Q: The target is a transcriptional regulator from Actinomycetes: MSQATRWFARPYVAAESLDELRGPTRGTLTLPRRLDWGPRRPFDLNNDRHLVIMYETVLNEARQIEDVRQYINKQILVRLWDRLTLPPDVRRLWEERIPELRKRSAA

The starting nanobody, numbered sequentially along its chain, is: QVQLVESGGALVQPGGSLRLSCAASGFTFPIFSMRWYRQAPGKEREWVAGMRVKYGTISYEDSVKGRFTISRDDARNTVYLQMNSLKPEDTAVYYCNVQADRFYWGQGTQVTVSS

Backbone model:
Amino acid sequence: MSQATRWFARPYVAAESLDELRGPTRGTLTLPRRLDWGPRRPFDLNNDRHLVIMYETVLNEARQIEDVRQYINKQILVRLWDRLTLPPDVRRLWEERIPELRKRSAA
Amino acid sequence: QVQLVESGGALVQPGGSLRLSCAASGFTFPIFSMRWYRQAPGKEREWVAGMRVKYGTISYEDSVKGRFTISRDDARNTVYLQMNSLKPEDTAVYYCNVQADRFYWGQGTQVTVSS
Repeated sequence: MSQATRWFARPYVAAESLDELRGPTRGTLTLPRRLDWGPRRPFDLNNDRHLVIMYETVLNEARQIEDVRQYINKQILVRLWDRLTLPPDVRRLWEERIPELRKRSAA
Repeated sequence: QVQLVESGGALVQPGGSLRLSCAASGFTFPIFSMRWYRQAPGKEREWVAGMRVKYGTISYEDSVKGRFTISRDDARNTVYLQMNSLKPEDTAVYYCNVQADRFYWGQGTQVTVSS
């Protein structure tokens, strides 16, 4: 192994199915520090701009499956998916596990 | 080939200052965040400071706020951690972490603050 491979990234976390994703759909919440490192910021779940930021944060930072199950809602995720800016490995992993998330061509 | 190289760790007296550097190379994918972590002997690795690129957010752990400053030189693809008013409890190996297509970690640089 070369020196460069010693510090390669850790794997991302993804759910196995949409039915696991039972996060809240209304109200305001603040993510735990392990997911949202930095200033504490509330997310208004009725505000799509807040939802996009929140979902990007959770999907990028999740280290255990419960991080995803607890905060991501399946209907919201499907609705927002094409608007999320995600690293390619995150997007690929989720779409491999949950094909329903793939963008349909010419639809 | 992606590489992260930390430098700048040293032995310093309490109240001193150090500047850590993390030189990033080989990235062909957009960088989403850059962070510094540290790990003291017998402790878990802990987050220290970070930058989120998309939102322009800079954040610090409470114990270092006001003493440490994270910054970036885009021309050199380098992230810095300026550490002022150093305390013995800042003694740790400091790690650079970059989120791009995946997470990348450097090998760390040792900071020792001795009284």

A: The structures and binding outcomes discussed here all come from computer prediction, not from measurement.

Q: The first trial is F32S, in the binder's CDR1, where the phenylalanine rests against target T85. Tell me what it does to affinity.

A: It lowers predicted affinity, so the starting sequence remains the working design. The variant has no reliable placement on the target. Serine probably offers too little surface to replace the ring.

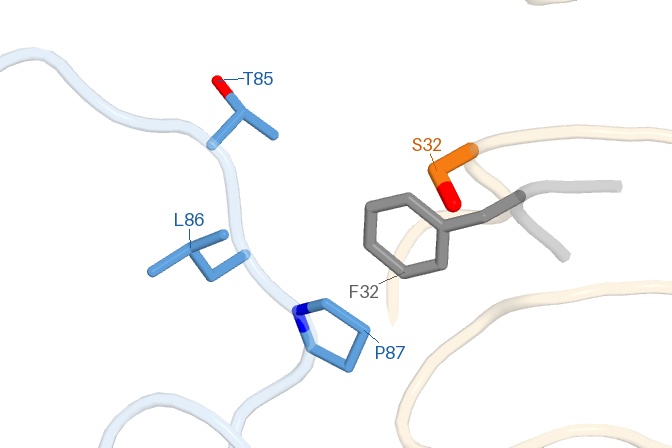
F32S beside target T85, L86 and P87, with the old side chain gray, the new one orange and target residues blue. Each close-up shows one of several predicted models, with close polar atoms joined by dashes; some don't hold up in repeat predictions, and the text doesn't count them.

Q: F32W/G50V enlarges that ring by target T85 and replaces a CDR2 glycine that grazes target W37. Does binding go down?

A: Yes, predicted binding goes down, and the pair is dropped. The new contacts are uncertain. Either larger side chain might crowd the interface.

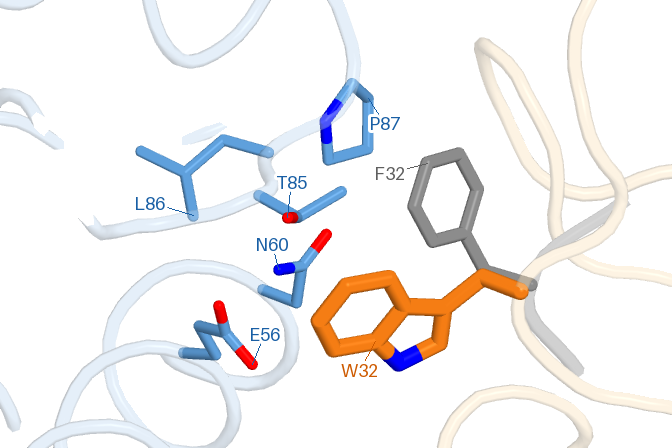
F32W among target E56, N60, T85, L86 and P87.

Q: Binder R35, in CDR1, lies against target W37 and forms a salt bridge with target E61. Does R35G improve recognition?

A: No, modelled recognition worsens, and R35 stays. No clear binding arrangement emerges. Glycine removes both the charge that complements E61 and the long side chain that meets W37, which likely explains the loss.

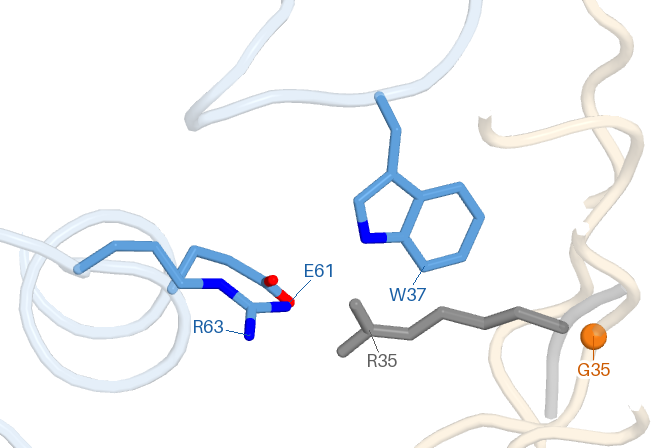
R35G laid onto the earlier design's pose, with target W37, E61 and R63.

Q: G50L/F103L replaces the glycine near target W37 and a CDR3 phenylalanine that packs against target Y12. True or false: this boosts affinity.

A: False; predicted affinity goes down, and neither mutation is kept. The complex is too uncertain to assign contacts. Leucine may be too bulky at binder position 50, or a poorer partner for the target tyrosine at binder position 103.

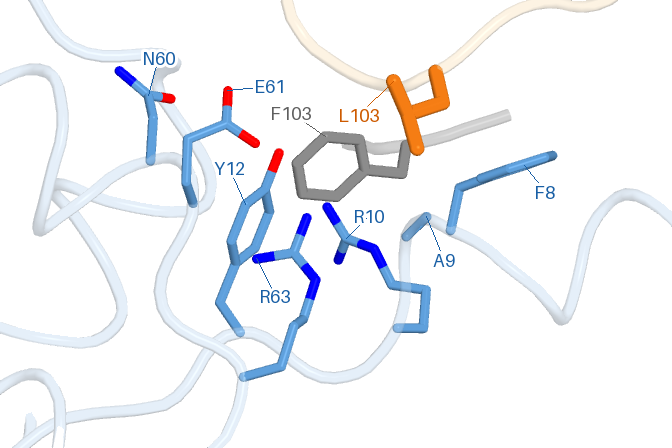
F103L with nearby target residues, including F8, Y12, N60 and E61.

Q: Binder F29, in CDR1, has no consistent target contact, while D101, in CDR3, sits against target P88. Following F29W/D101N, how does the binder compare with the working design?

A: It is predicted to bind better and becomes the working design. W29 still has no consistent contact, and N101 still meets P88, so the contacts don't explain the gain. Removing a negative charge near target D89 may help, but neither mutation is tested alone.

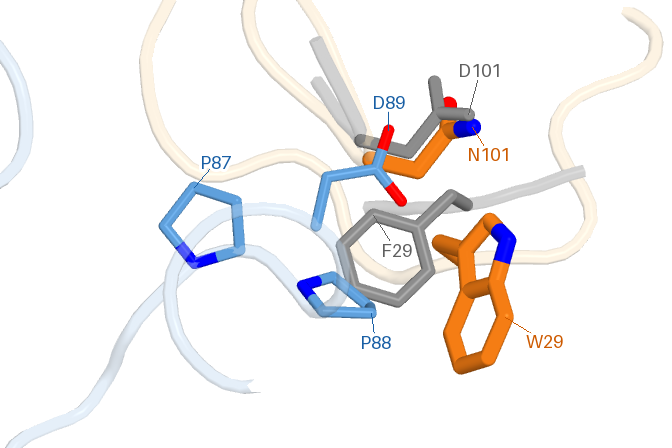
F29W/D101N with target P87, P88 and D89.

Q: Y104V replaces a CDR3 tyrosine that makes no lasting contact with the target. What's the effect on binding?

A: Positive, by prediction, so V104 joins the working design. It brushes target F8. Elsewhere, binder Q99 gains a hydrogen bond to target Y12, and binder N101 gains hydrogen bonds to the backbone and side chain of target D89. The smaller residue may let CDR3 settle so that its neighbors engage better.

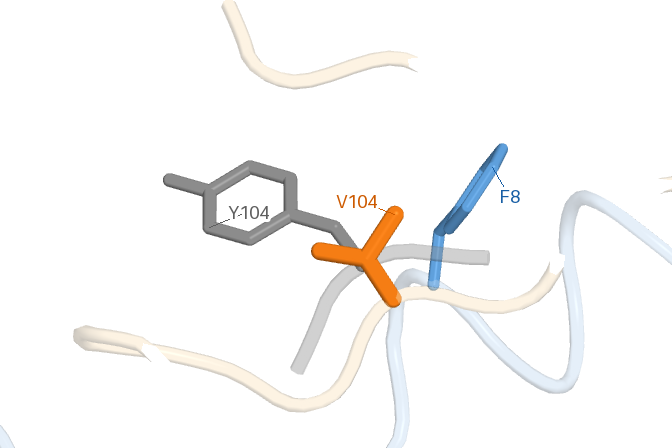
Y104V next to target F8.

Q: Binder F32 now lies across target T85, L86 and P87, and binder F103 still meets target Y12. Tell me what F32D/F103T does to affinity.

A: It lowers predicted affinity sharply, and the working design stands. The binder finds no dependable position. Both aromatic surfaces are gone, and burying aspartate against a largely nonpolar patch is probably costly.

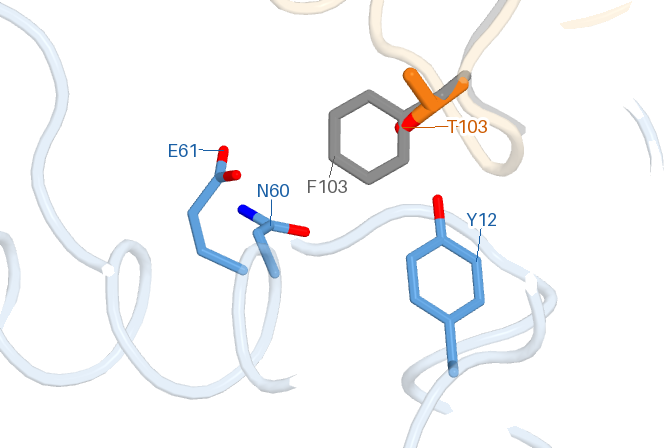
F103T laid onto the earlier design's pose, with target Y12, N60 and E61.

Q: Y55V/F103N changes that same ring by target Y12, along with a CDR2 tyrosine that leans on target I53 and hydrogen-bonds to target E56. Does binding go down?

A: Yes, computed binding falls a long way, and the pair is discarded. No trustworthy contacts remain to inspect. Valine cannot supply tyrosine's hydrogen bond, and asparagine has less packing surface than phenylalanine, so either could contribute.

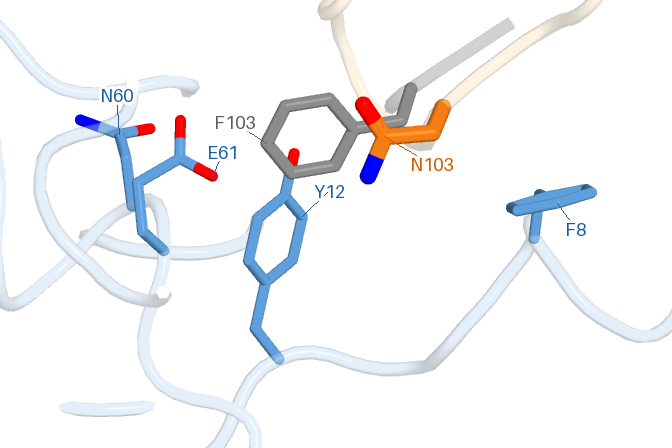
F103N among target F8, Y12, N60 and E61.

Q: In the working design, W29 has come to rest on target P88. W29F/Y55A shrinks it and strips away the ring that meets target I53 and E56. Does that improve recognition?

A: No, predicted recognition is much worse, so W29 and Y55 stay. The binding geometry is unresolved. Alanine presumably gives up the tyrosine's packing and hydrogen bond, though the reversion to F29 may also cost something.

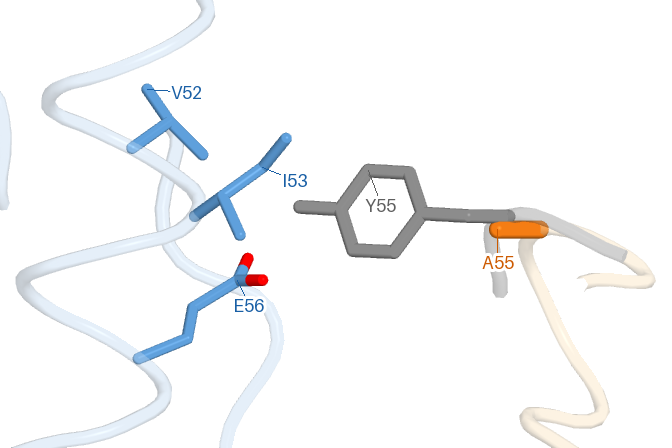
Y55A laid onto the earlier design's pose, with target V52, I53 and E56.

Q: Binder N101 packs against target P88 and D89, hydrogen-bonds to D89, and uses its own backbone to bond with target Y12. True or false: N101H boosts affinity.

A: False; predicted affinity drops steeply, and N101 is retained. Histidine only skims target Y12, P87, P88 and D89. This position's hydrogen bonds disappear, as does the one from binder Q99 to Y12. The ring probably cannot fit where the compact amide does, and so disturbs the neighboring loop.

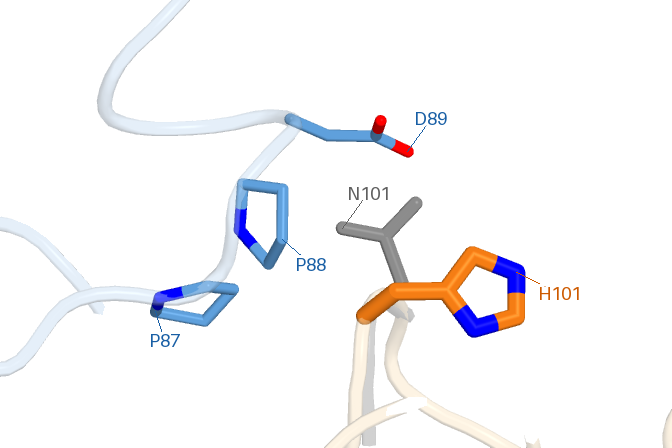
N101H beside target P87, P88 and D89.

Q: Binder W29 covers target P88, while K54, in CDR2, forms a salt bridge with target E56 and both packs against and hydrogen-bonds to target T85. Following W29F/K54H, how does the binder compare with the working design?

A: It is expected to bind far worse and is set aside. Its placement is uncertain. Histidine is shorter than lysine and mostly uncharged, so it probably serves E56 poorly, but its effect cannot be separated from that of W29F.

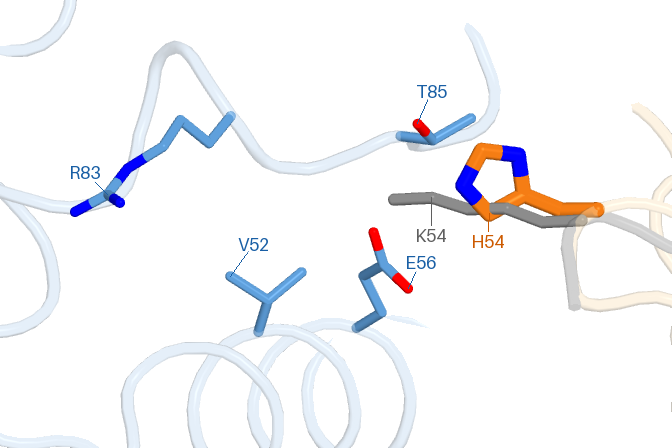
K54H laid onto the earlier design's pose, with target V52, E56, R83 and T85.

Q: G50R replaces the glycine that lightly touches target W37. What's the effect on binding?

A: Negative, and strongly so in the prediction, so glycine stays. No convincing complex forms. There is probably little room beside W37, which also fits the losses in the pairs containing G50V and G50L.

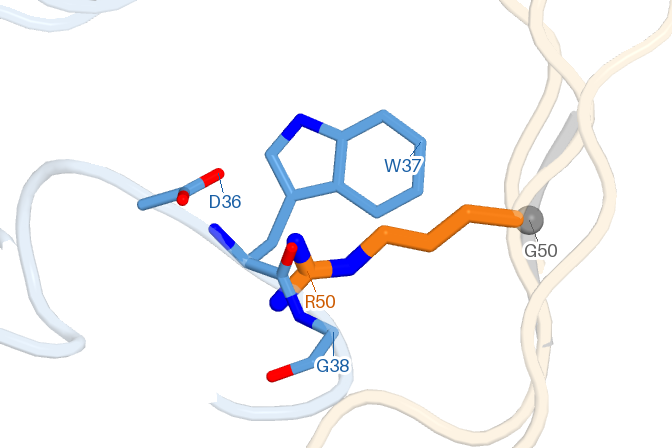
G50R laid onto the earlier design's pose, with target D36, W37 and G38.

Q: G50L/Y55F alters that glycine by target W37 and the tyrosine that meets target I53 and E56. Tell me what it does to affinity.

A: It greatly lowers modelled affinity, and neither mutation carries forward. The contacts cannot be read reliably. Phenylalanine lacks the hydroxyl that bonds to E56, but crowding by L50 could account for the loss by itself.

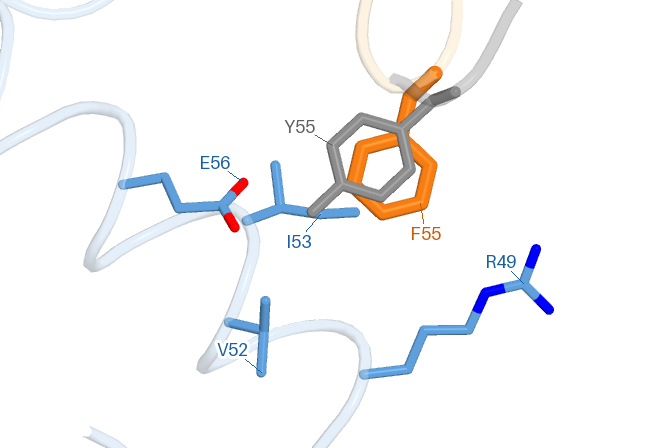
Y55F with target R49, V52, I53 and E56.

Q: F32M/N101D replaces the ring over target T85, L86 and P87, and the amide bonded to target D89. Does binding go down?

A: Yes, predicted binding goes down substantially, leaving the working design unchanged. There is no well-defined pose. Aspartate may repel D89, and flexible methionine may cover the patch less well than a flat ring.

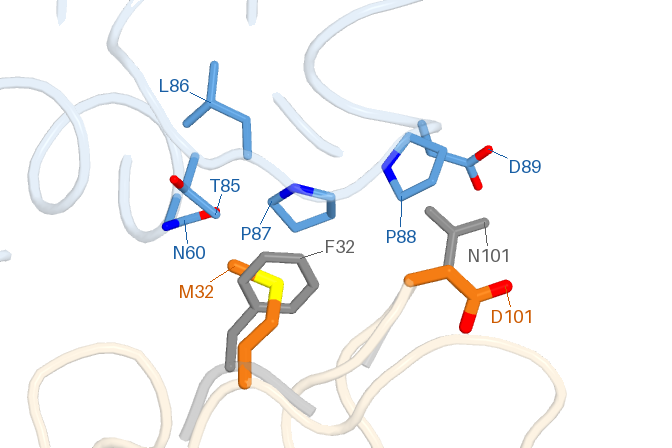
F32M/N101D laid onto the earlier design's pose, with target N60 and T85 through D89.

Q: F32R/S59G changes the same ring on target T85 through P87, plus a CDR2 serine resting against target P39. Does it improve recognition?

A: No, computed recognition worsens greatly, and both mutations are dropped. The binder cannot be placed with confidence. Arginine likely suits this mostly nonpolar patch poorly, while glycine may lose the P39 contact or loosen the binder's backbone.

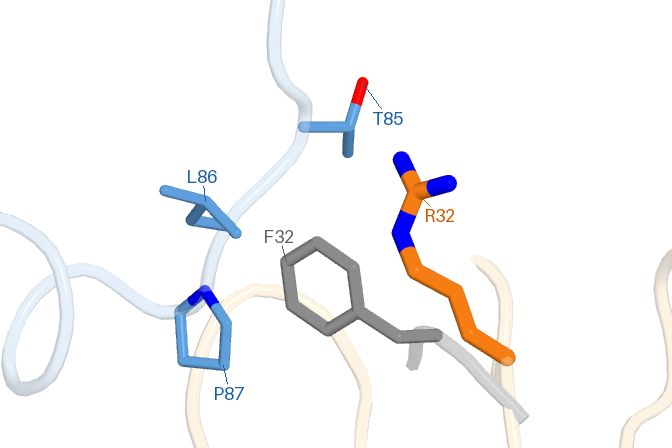
F32R beside target T85, L86 and P87.

Q: Binder R52, in CDR2, forms a salt bridge with target D36, lies on target W37 and bonds to its backbone, though it is close to the positive target R41. Binder Q99, in CDR3, hydrogen-bonds to target Y12 and N60 and packs against N60. True or false: R52Q/Q99S boosts affinity.

A: False; predicted affinity falls heavily, and the pair is rejected. The new interface is unclear. Any relief from repulsion by R41 seems outweighed by losing the salt bridge, shortening the side chain at 99, or both.

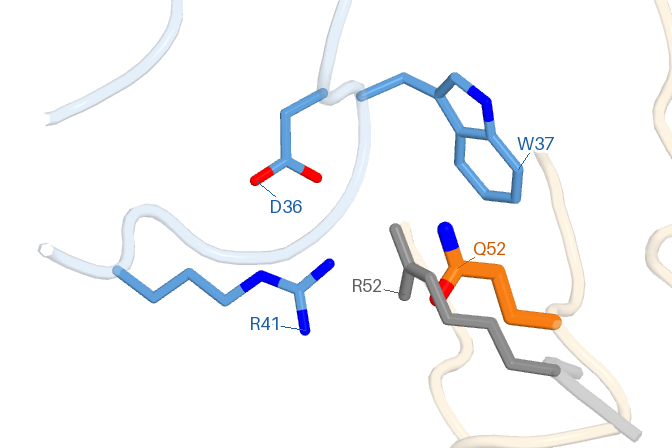
R52Q with target D36, W37 and R41.

Q: Q99H/F103H replaces the glutamine bonded to target Y12 and N60, and the phenylalanine against Y12. How does this binder compare with the working design?

A: It is predicted to bind better and becomes the working design. H99 keeps the bond to Y12 and the packing against N60, but not the bond to N60. H103 trades packing against Y12 for a hydrogen bond to the N60 backbone, and binder R102 now lies against Y12. Rings that can hydrogen-bond may suit this partly polar surface, though neither histidine can be credited alone.

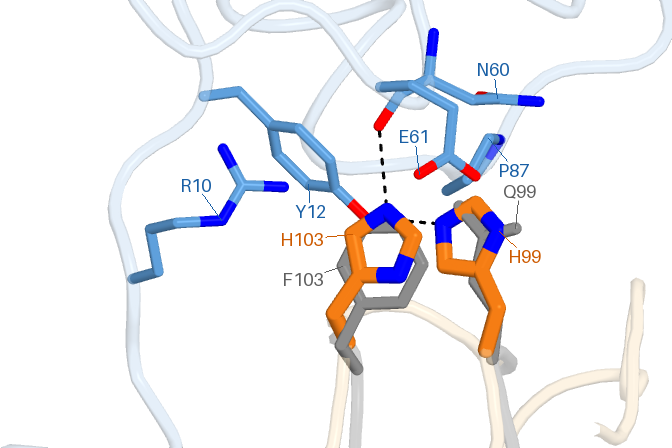
Q99H/F103H among target R10, Y12, N60, E61 and P87.

Q: K54I/N101D replaces the lysine that engages target E56 and T85, and the asparagine bonded to target D89. What's the effect on binding?

A: Negative, by a large predicted margin, so K54 and N101 remain. No reliable arrangement is found. Removing a positive charge near E56 and adding a negative one near D89 probably makes the binder a poorer match for these acidic residues.

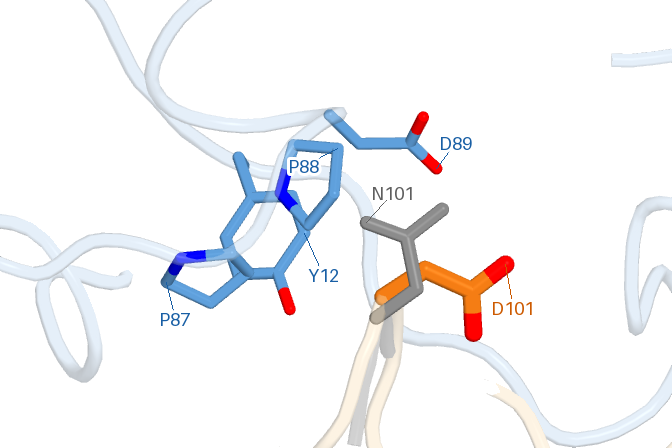
N101D with target Y12, P87, P88 and D89.

Q: Which design is best overall?

A: The one carrying F29W/Q99H/D101N/F103H/Y104V. It is predicted to bind far better than the start, with a confidently modelled interface.

Its sequence is: QVQLVESGGALVQPGGSLRLSCAASGFTWPIFSMRWYRQAPGKEREWVAGMRVKYGTISYEDSVKGRFTISRDDARNTVYLQMNSLKPEDTAVYYCNVHANRHVWGQGTQVTVSS

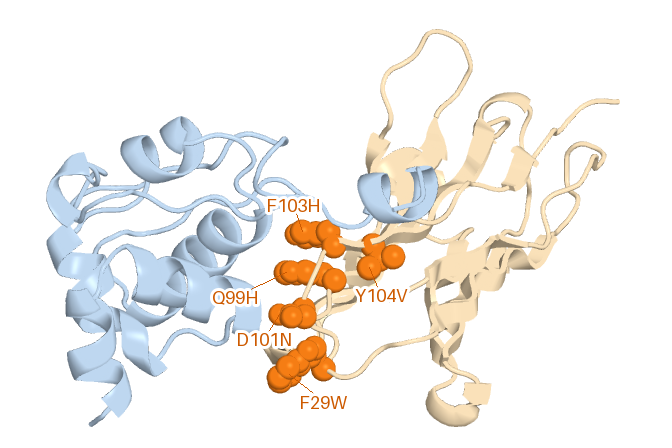
The whole final complex, with the target pale blue, the binder pale orange and the side chains that differ from the start as orange spheres.

Q: What does this target want from a binder?

A: The predictions favor positive side chains facing its acidic ones: binder R35 with target E61, R52 with target D36, K54 with target E56, and R102 with target D89. They also favor aromatic packing, with binder F32 across target T85 through P87, W29 on target P88, and Y55 on target I53 with its hydroxyl reaching E56. Binder S33 and framework W47 help surround target W37, and framework W105 meets target W7, though these and R102 are never varied.

In CDR3, they favor a compact neutral amide at 101 for target D89, the histidine pair at 99 and 103 for target Y12 and N60, and a small nonpolar valine at 104, which ends up packed against target F8.

Single mutations argue against serine at binder position 32, glycine at 35, arginine at 50 and histidine at 101. With less certainty, because the evidence comes from pairs, the predictions also favor avoiding other bulky residues at 50, a charge at 32, an acid at 101, and the loss of K54 or Y55.